Our starting design was an antibody Fv modelled against ThiS, a bacterial sulfur carrier protein. Its VH loops lay across the target's strands, its VL loops met a neighbouring loop, and the target's tail ran between the two domains.

The target sequence was: MRIQLNGQPYDLPAEVDTVERLIQHLQLERRIVVVEHNRRVLEKEDHASAVLREGDALEIVHFVGGG

The starting design was: VH: QVQLQQSGPRLVRPSQTLSLTCAISGDSITSGYNLLSWIRQSPSRGLEWLGRTIVRVPGSNDYAVSVKSRITVNPDTSRNQFTLQLNSVTPEDTALYYCARDVSRPNQPSSSYWGQGTLVTVSS VL: QSALTQPASVSGSPGQSITISCTGTSSNVGGYEEVSWYQQHPDKAPKVLLYDVSKRPSGVSSRFSGSKSGNTASLTISGLQAEDQADYHCSSLDSSKGWVFGGGTKLTVL

The two are predicted to dock like this:
């Protein structure tokens, strides 16, 4: 499956089919991130139920500093 | 240039509510994801994170355990500012208070800005 | 007592390199990439030097570098200059406390 990740084409294994699995695949489960899935911001509780599909747009946003 | 300008009282009596404001100029706190924080500093405790919120992210408030029962951080998008409210203060809340803004946008470098600091004394 | 341990002071001469350590636990420095360093001159707000262990914000000199091994993060300042004389603080995300800071290190440039 190919998605757009932070504006770039990104190929995913077939088993990486939710936002939660994408976060694990990217090794980001221990980081503070904001996820936009198809231009909609997700709460952390929604990651497991957000299904990834071919051509989906994902933005993963990180922060500087100690906030 | 983005700047954070702090305002609020310098003296607060014990048991009252400490309220501080951080006004942002040069950019909107609704542009991108804005992580808005309060940090304080004292000689005895050093730097201490108090809490934050992320504008446009529901349920994103997070507070230090030591103040969680007494603190609120609120954005005010119409005035491009955010506030700290700390209830039931004691002299141990005497410190130099800083606001901070961390902004992130998809596919852009993140940036971090701090206010000038407000010294707050809690005393009778 | 600070959650993260830093030396109280370090010193160096102009042109030298110095390293400041920041030791935490697996619940913070050892477990998270959100480890930051701040420079604070007298009567000024802290300024971010490094975030995510080793990343520099725009406008921060490449003389400042960072690394992490196990539960210890390190800030290295190369080509030490007089204006580097300041307090330096580390911080880390913590699994239960939110964000935690070190006690600070006073750098003296001789």
């Amino acid at each position: 499956m190919r998605i757009q990740l932070n504006g770039q084409p990104y190929d995913l294994p077939a088993e990486v089919d939710t936002v939660e699995r994408l976060i694990q695949h990217l090794q980001l489960e221990r980081r503070i991130v904001v996820v936009e899935h198809n231009r909609r911001v997700l709460e952390k509780e929604d990651h497991a139920s957000a299904v990834l599909r071919e051509g989906d747009a994902l933005e993963i946003v990180h922060f500087v500093g100690g906030g | 240039q983005v700047q954070l300008q702090q305002s609020g009282p310098r003296l607060v009596r014990p048991s009252q509510t400490l309220s501080l404001t951080c006004a942002i100029s040069g950019d909107s706190i609704t542009s991108g994801y804005n992580l808005l924080s309060w940090i304080r500093q004292s000689p005895s405790r050093g730097l201490e994170w108090l809490g934050r919120t992320i504008v446009r992210v529901p349920g994103s408030n997070d507070y230090a355990v030591s103040v969680k029962s007494r603190i609120t951080v609120n954005p005010d998008t119409s005035r491009n500012q955010f506030t700290l409210q700390l209830n039931s203060v004691t002299p141990e809340d005497t410190a130099l208070y800083y606001c901070a803004r961390d902004v992130s946008r998809p596919n852009q470098p993140s940036s971090s800005y701090w206010g000038q600091g407000t010294l707050v004394t809690v005393s009778s | 007592q600070s959650a993260l341990t830093q030396p109280a002071s370090v010193s160096g001469s102009p042109g030298q390199s110095i390293t400041i350590s920041c030791t935490g636990t697996s619940s913070n420095v050892g477990g998270y990439e959100e480890v930051s360093w701040y420079q604070q001159h007298p009567d000024k707000a802290p300024k971010v030097l490094l975030y995510d262990v080793s990343k520099r914000p725009s406008g921060v000199s490449s003389r400042f570098s960072g690394s992490k091994s196990g539960n210890t993060a390190s800030l290295t300042i190369s080509g030490l200059q007089a204006e580097d004389q300041a307090d330096y603080h580390c911080s880390s995300l913590d699994s239960s406390k939110g964000w935690v800071f070190g006690g600070g290190t006073k750098l003296t440039v001789l």

I number each chain sequentially, without an antibody scheme. Binder residues always carry VH or VL, and the others belong to ThiS. VH Tyr33 rested on a largely hydrophobic patch formed by Val34, Val41, Val61 and Phe63, and hydrogen-bonded to Glu36. VL Glu34 and VL Asp52 formed salt bridges with Arg31, while VL Trp99 lay against Ile32 and the tail, Gly65 to Gly67. Every structure and verdict here reflects a computational prediction of the interface, with nothing measured in a lab. Each mutant was compared with the incumbent, the best design up to that point.

Against the starting design, VH Pro106Tyr + VL Gly31Glu likely tied on binding. In CDR-H3, the proline had rested on Glu59 and Val61, whereas the tyrosine reached Asn6 and hydrogen-bonded to the Gly7 backbone, apparently an even trade. VL position 31 only grazed Arg30 either way.

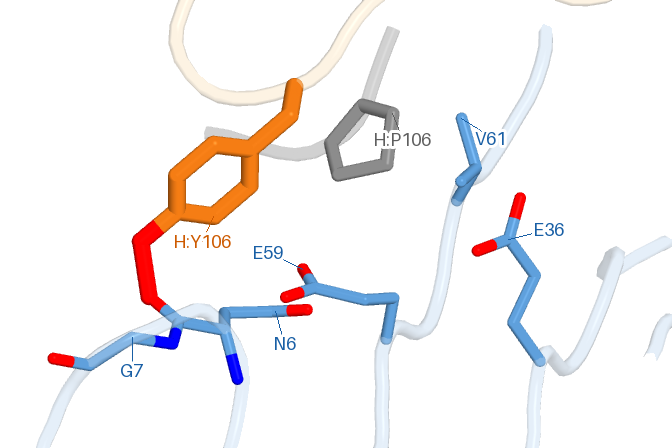
VH Pro106Tyr is shown with the old side chain in gray, the new one in orange, and target Asn6, Gly7, Glu59 and Val61 in blue. Dashes in these pictures mark polar contacts in a single prediction; the discussion ignores those that don't recur across predictions.

Introduced into this binder, VH Ser104Ala + VL Trp99Leu was a predicted improvement for binding. The CDR-H3 alanine stayed against Phe63 but gave up the serine's hydrogen bond to the His62 backbone. The CDR-L3 leucine only brushed the tail that the tryptophan had covered. Those lost contacts did not explain the gain, and neither replacement could be credited alone. Both went forward in the new incumbent.

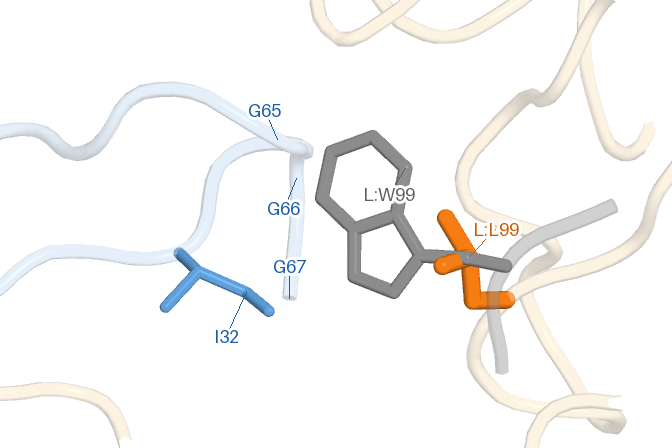
VL Trp99Leu is shown with target Ile32, Gly65, Gly66 and Gly67.

Next came VH Ile54Trp, whose modelled binding was weaker than the incumbent's. This CDR-H2 position touched Val34 and Phe63 before and after, but its neighbours rearranged: VH Tyr33 left Val41 and VH Pro58 left Glu43, although VH Arg56 gained a salt bridge to Glu36. The indole may have been too bulky for a site that isoleucine already filled.

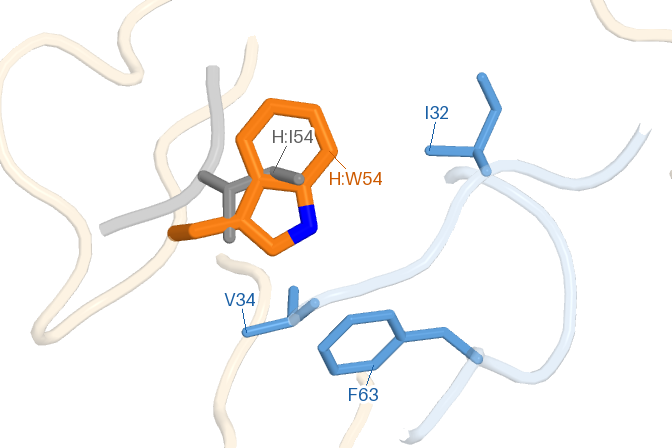
VH Ile54Trp appears beside target Ile32, Val34 and Phe63.

For VH Tyr33Leu + VL Tyr32Gly, the computed effect on binding was neutral. The CDR-H1 leucine lost the hydrogen bond to Glu36 and sat against Val34, Glu59 and Val61, while the CDR-L1 glycine let go of Arg30. The pose shifted, bringing VH Arg52 onto Phe63. Retained hydrophobic contact and the new seating may have offset the losses.

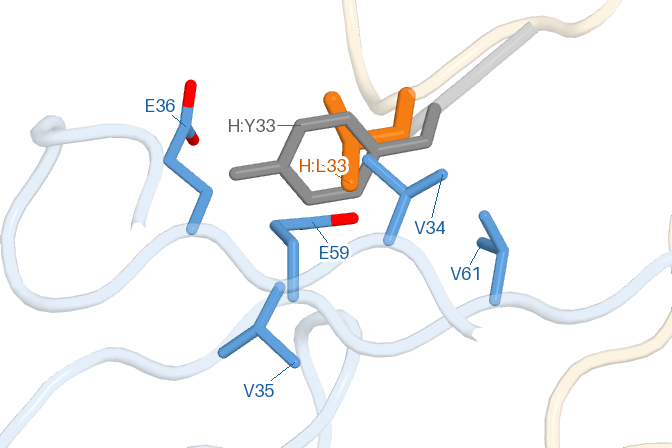
VH Tyr33Leu is shown near target Val34, Glu36, Glu59 and Val61, with the old binder laid onto the new pose.

Once VL Ser36Asp was introduced, the predicted interaction stayed about as strong. The CDR-L1 serine had scarcely reached Gly65, and the aspartate made a hydrogen bond to the Gly66 backbone. Meanwhile, VH Asp102 and VH Ser112 came off Val64, which perhaps cancelled any benefit.

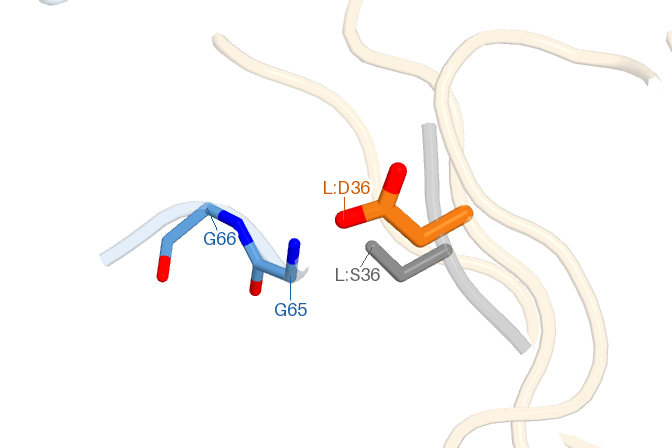
VL Ser36Asp appears with target Gly65 and Gly66.

Against the incumbent, VH Leu35Gln + VH Ser112Val likely tied on binding. The CDR-H1 glutamine preserved the leucine's contacts with Phe63 and Gly67 and added a hydrogen bond to the Gly67 backbone. The CDR-H3 valine met Val64, as the serine had. VH Asp102 also gained hydrogen bonds to the tail, yet the extra polar contacts brought no clear advantage.

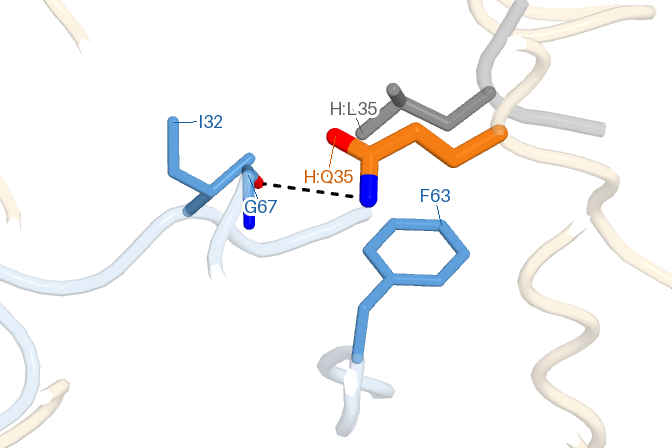
VH Leu35Gln is shown with target Ile32, Phe63 and Gly67.

In this binder, VH Pro58Met was a neutral change for predicted binding. Both side chains leaned on Glu43 from CDR-H2. Elsewhere, VL Val48 picked up Val64 while VH Val57 lost Val41. A longer nonpolar side chain presumably had little more to gain beside a charged residue.

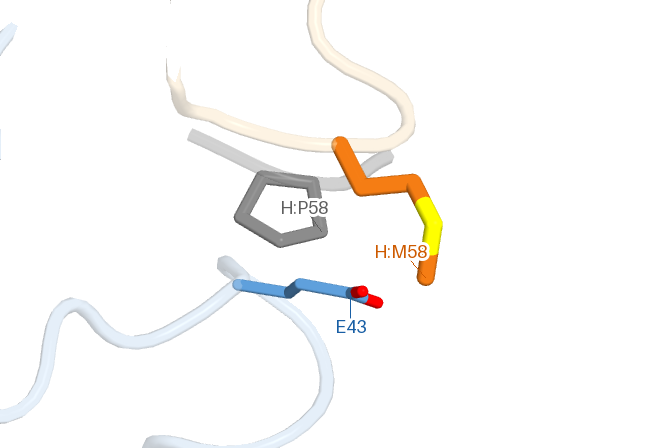
VH Pro58Met appears beside target Glu43.

We then had VH Tyr33His + VL Asp52Trp, whose binding was expected to be weaker than the incumbent's. The tyrosine had covered the hydrophobic patch, and the CDR-L2 aspartate had paired with Arg31. Histidine offers less nonpolar surface, and tryptophan cannot form a salt bridge. However, this mutant could not be placed reliably on the target, so those explanations remained conjecture.

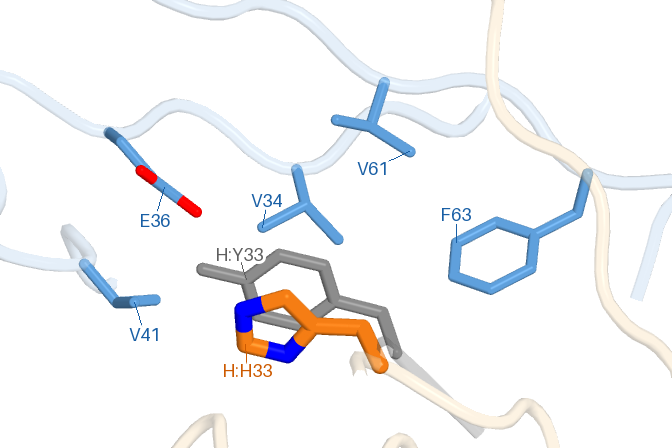
VH Tyr33His is shown near target Val34, Glu36, Val41 and Phe63, with the mutant laid onto the earlier design's pose.

When VH Tyr33Trp + VH Asn107Val was evaluated for binding, the prediction was neutral. Tryptophan covered the tyrosine's patch, added Val61 and hydrogen-bonded to Glu59 instead of Glu36. VH position 107 stayed at the fringe, near Asn6. One large aromatic side chain seemed able to stand in for another.

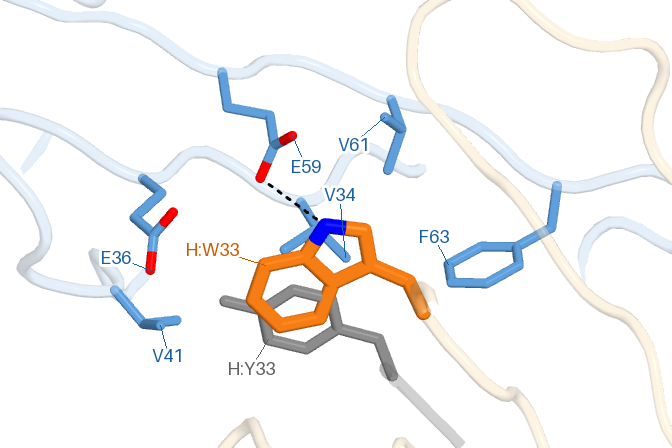
VH Tyr33Trp appears with target Val34, Glu36, Val41, Glu59, Val61 and Phe63.

Once VL Glu34Ala was introduced, the modelled interaction strengthened. The CDR-L1 glutamate had made a salt bridge to Arg31 and a hydrogen bond to the Ile32 backbone, whereas alanine hardly touched the target. Across the interface, though, VH Ala104 gained backbone hydrogen bonding to His62, and VH Val103 reached Val61. Burying a carboxylate means stripping away its water, and perhaps this one had cost more than it returned. This mutant became the incumbent.

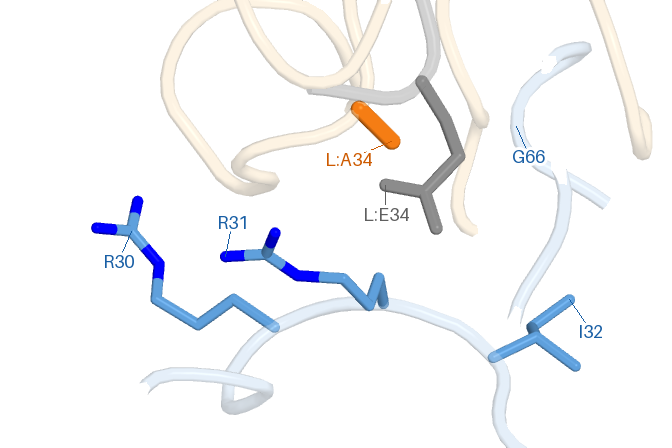
VL Glu34Ala is shown with target Arg30, Arg31, Ile32 and Gly66.

Against that incumbent, VH Ser111Thr + VL Gly98Leu likely won on binding, and by a wide margin. The CDR-H3 serine had only skimmed Val64, and neither the CDR-L3 glycine nor either new residue held a steady target contact. The pose moved, however: VH Arg52 met Ile32, VH Pro58 regained Glu43, and framework VH Asp62 formed a salt bridge with Lys44, while some CDR-H3 contacts lapsed. I inferred an indirect effect on loop shape, without being able to assign it to either replacement. Both were carried forward.

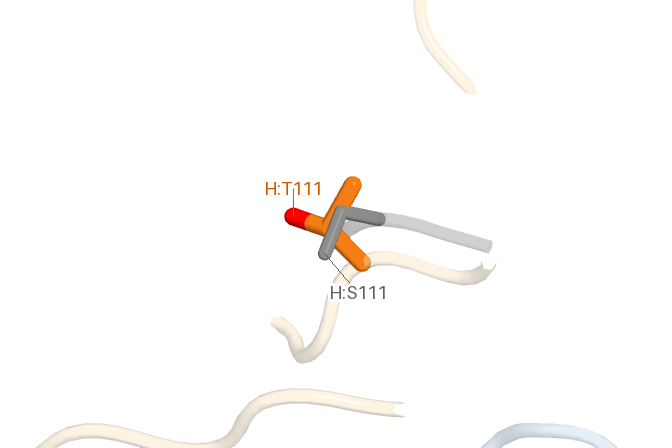
VH Ser111Thr is shown with the old binder laid onto the new pose and no target residue close enough to draw.

Introduced into this binder, VH Tyr33Glu + VH Ser37Val was a large setback for predicted binding. The glutamate kept Val61 but lost Val34 and Val41, and put a negative charge beside Glu36, the tyrosine's hydrogen-bond partner. The valine reached Phe63 and Gly66, where serine had only grazed the latter, and the pose shifted. Repulsion and lost hydrophobic cover were plausible causes.

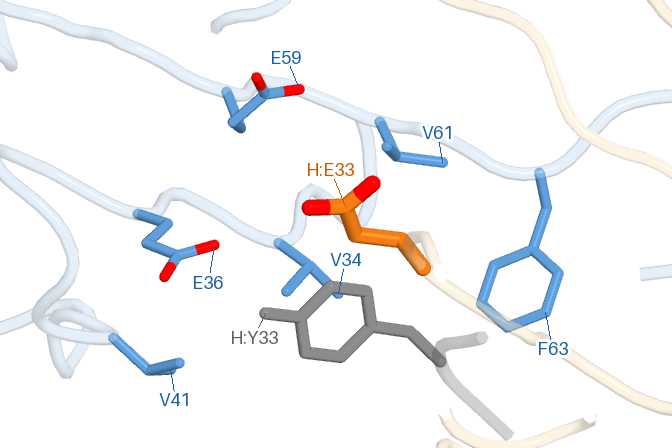
VH Tyr33Glu appears with target Val34, Glu36, Val41 and Val61.

For VH Ile54Gln + VH Asn107Thr, computed binding was weaker than the incumbent's. Isoleucine had nestled against Val34 and Phe63, which the polar glutamine merely brushed. VH position 107 remained marginal near Asn6, so I suspected the loosened hydrophobic fit, although the pair did not isolate it.

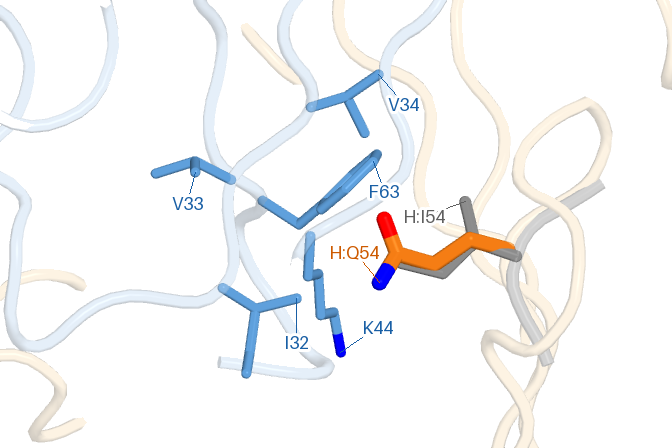
VH Ile54Gln is shown with target Ile32, Val33, Val34 and Phe63.

VH Asp102Leu + VH Gln108Glu was evaluated for binding, and the prediction was strongly unfavorable. In CDR-H3, the aspartate had lightly bordered Phe63 and the tail glycines. The leucine settled on Val64, while VH position 108 had no stable contact in either form. The pose changed, separating VH Leu35 from Gly67 and VH Arg52 from Ile32. The new contact may have come at the expense of the overall seating.

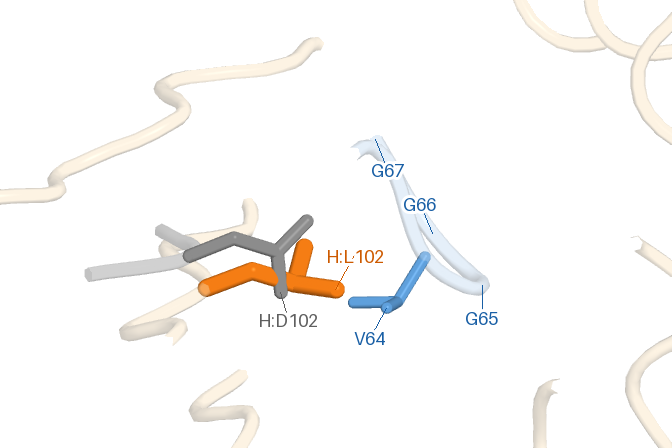
VH Asp102Leu is shown along target Val64 to Gly67, with the old binder laid onto the new pose.

Once VH Asp102Thr + VL Lys97Gly was introduced, the predicted interaction weakened sharply. The threonine gained contact with Gly66. But the CDR-L3 lysine had lain along Arg30 and Arg31 and hydrogen-bonded to the backbones of Glu29 and Arg31, and glycine kept none of this. The pose shifted again. Losing that anchor could explain the result, though so could losing the aspartate.

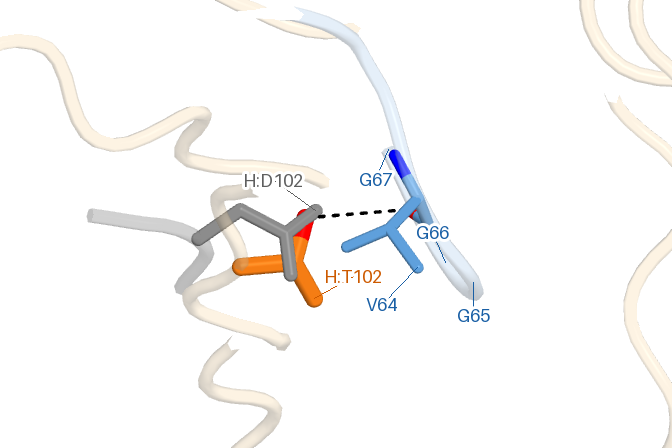
VH Asp102Thr appears along target Val64 to Gly67, with the old binder laid onto the new pose.

Against the incumbent, VH Tyr33His on its own likely lost on binding. Histidine retained the hydrogen bond to Glu36 and the contact with Val61, but left Val34 and Val41. In the shifted pose, VH Ile54 also came off Val34 and Phe63. Since leucine had been tolerated earlier without that hydrogen bond, nonpolar surface seemed to be the more important property at VH position 33.

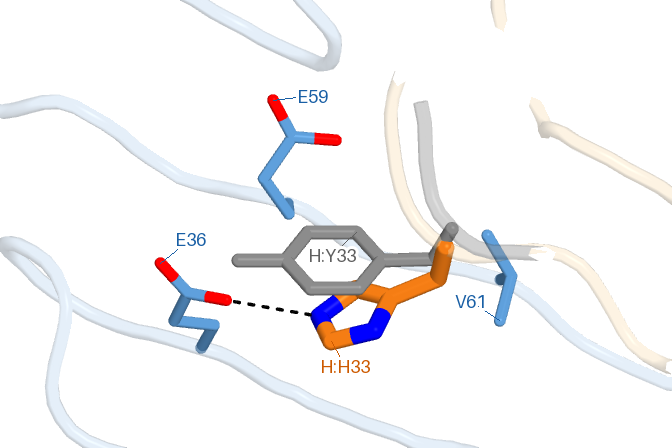
VH Tyr33His is shown near target Glu36, Glu59 and Val61, with the old binder laid onto the new pose.

In this binder, VH Arg52His + VH Pro58Asp was a major setback for modelled binding. The CDR-H2 arginine had spanned Ile32 and Gly67, hydrogen-bonding to the latter's backbone, while the shorter histidine scarcely reached Ile32. The aspartate lost the proline's contact with Glu43, and the salt bridge from VH Asp62 to Lys44 disappeared too. Shorter reach and repulsion from Glu43 could both have contributed.

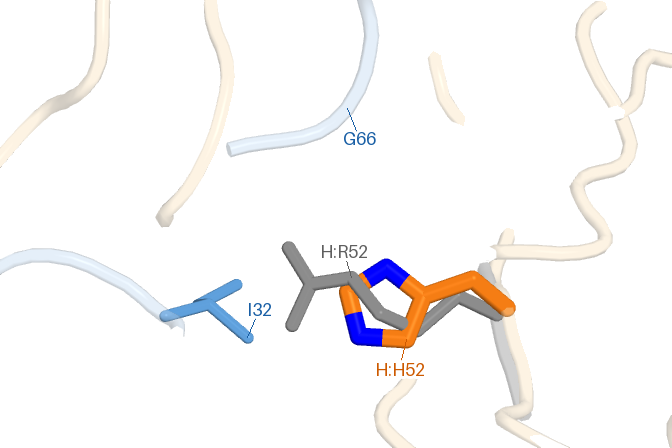
VH Arg52His appears near target Ile32 and Gly66, with the old binder laid onto the new pose.

With VH Leu35Ala + VH Val57Lys, expected binding was weaker than the incumbent's. The alanine kept Phe63 but fell short of Ile32 and Gly67. The CDR-H2 lysine kept Val41 and gained a salt bridge to Glu43, but gave up Val34, and VH Asp62 parted from Lys44. The new charge pair apparently did not repay those losses.

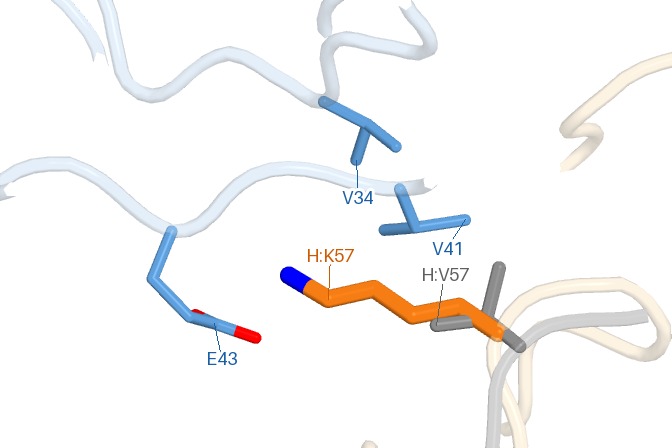
VH Val57Lys is shown near target Val34, Val41 and Glu43, with the old binder laid onto the new pose.

The best design overall therefore carried VH Ser104Ala + VH Ser111Thr + VL Glu34Ala + VL Gly98Leu + VL Trp99Leu. It was predicted to bind far better than the start, and its interface was modelled with confidence.

Its sequence was: VH: QVQLQQSGPRLVRPSQTLSLTCAISGDSITSGYNLLSWIRQSPSRGLEWLGRTIVRVPGSNDYAVSVKSRITVNPDTSRNQFTLQLNSVTPEDTALYYCARDVARPNQPSTSYWGQGTLVTVSS VL: QSALTQPASVSGSPGQSITISCTGTSSNVGGYEAVSWYQQHPDKAPKVLLYDVSKRPSGVSSRFSGSKSGNTASLTISGLQAEDQADYHCSSLDSSKLLVFGGGTKLTVL

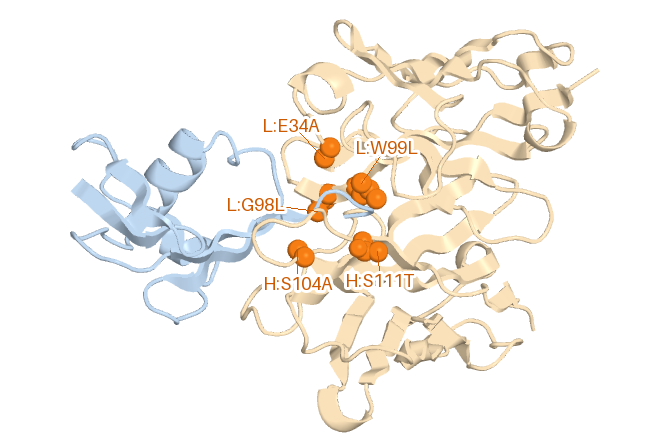
The whole final complex is shown with the target in pale blue, the binder in pale orange, and the side chains that differ from the start as orange spheres.

So what did ThiS want from a binder? Over Val34, Val41, Val61 and Phe63, the predictions favored well-fitted hydrophobic cover. That meant a sizeable, largely nonpolar residue at VH 33, where tyrosine stayed and leucine and tryptophan tied in paired mutants. It also meant isoleucine at VH 54, supported by VH Val57 and VH Ala104. Around the tail, they favored side chains with reach, namely leucine or glutamine at VH 35 and arginine at VH 52, along with keeping VH Asp102. At the edges, VL Lys97 held the backbone of the loop from Glu29 to Arg31, while VL Asp52, VH Arg56 and VH Asp62 paired with Arg31, Glu36 and Lys44, respectively. Most of these preferences rested on paired replacements or on contacts alone.

The predictions also favored alanine over glutamate at VL 34, and the pairs that placed leucines at VL 98 and VL 99, even though those gains were not explained by new direct contacts. They argued against histidine at VH 33 and tryptophan at VH 54 and, less cleanly, against acids facing Glu36 or Glu43, glutamine at VH 54, and shortening the residues that held the tail and loop. An added hydrogen bond or salt bridge did not by itself ensure stronger predicted binding, and how the whole Fv sat appeared to matter more.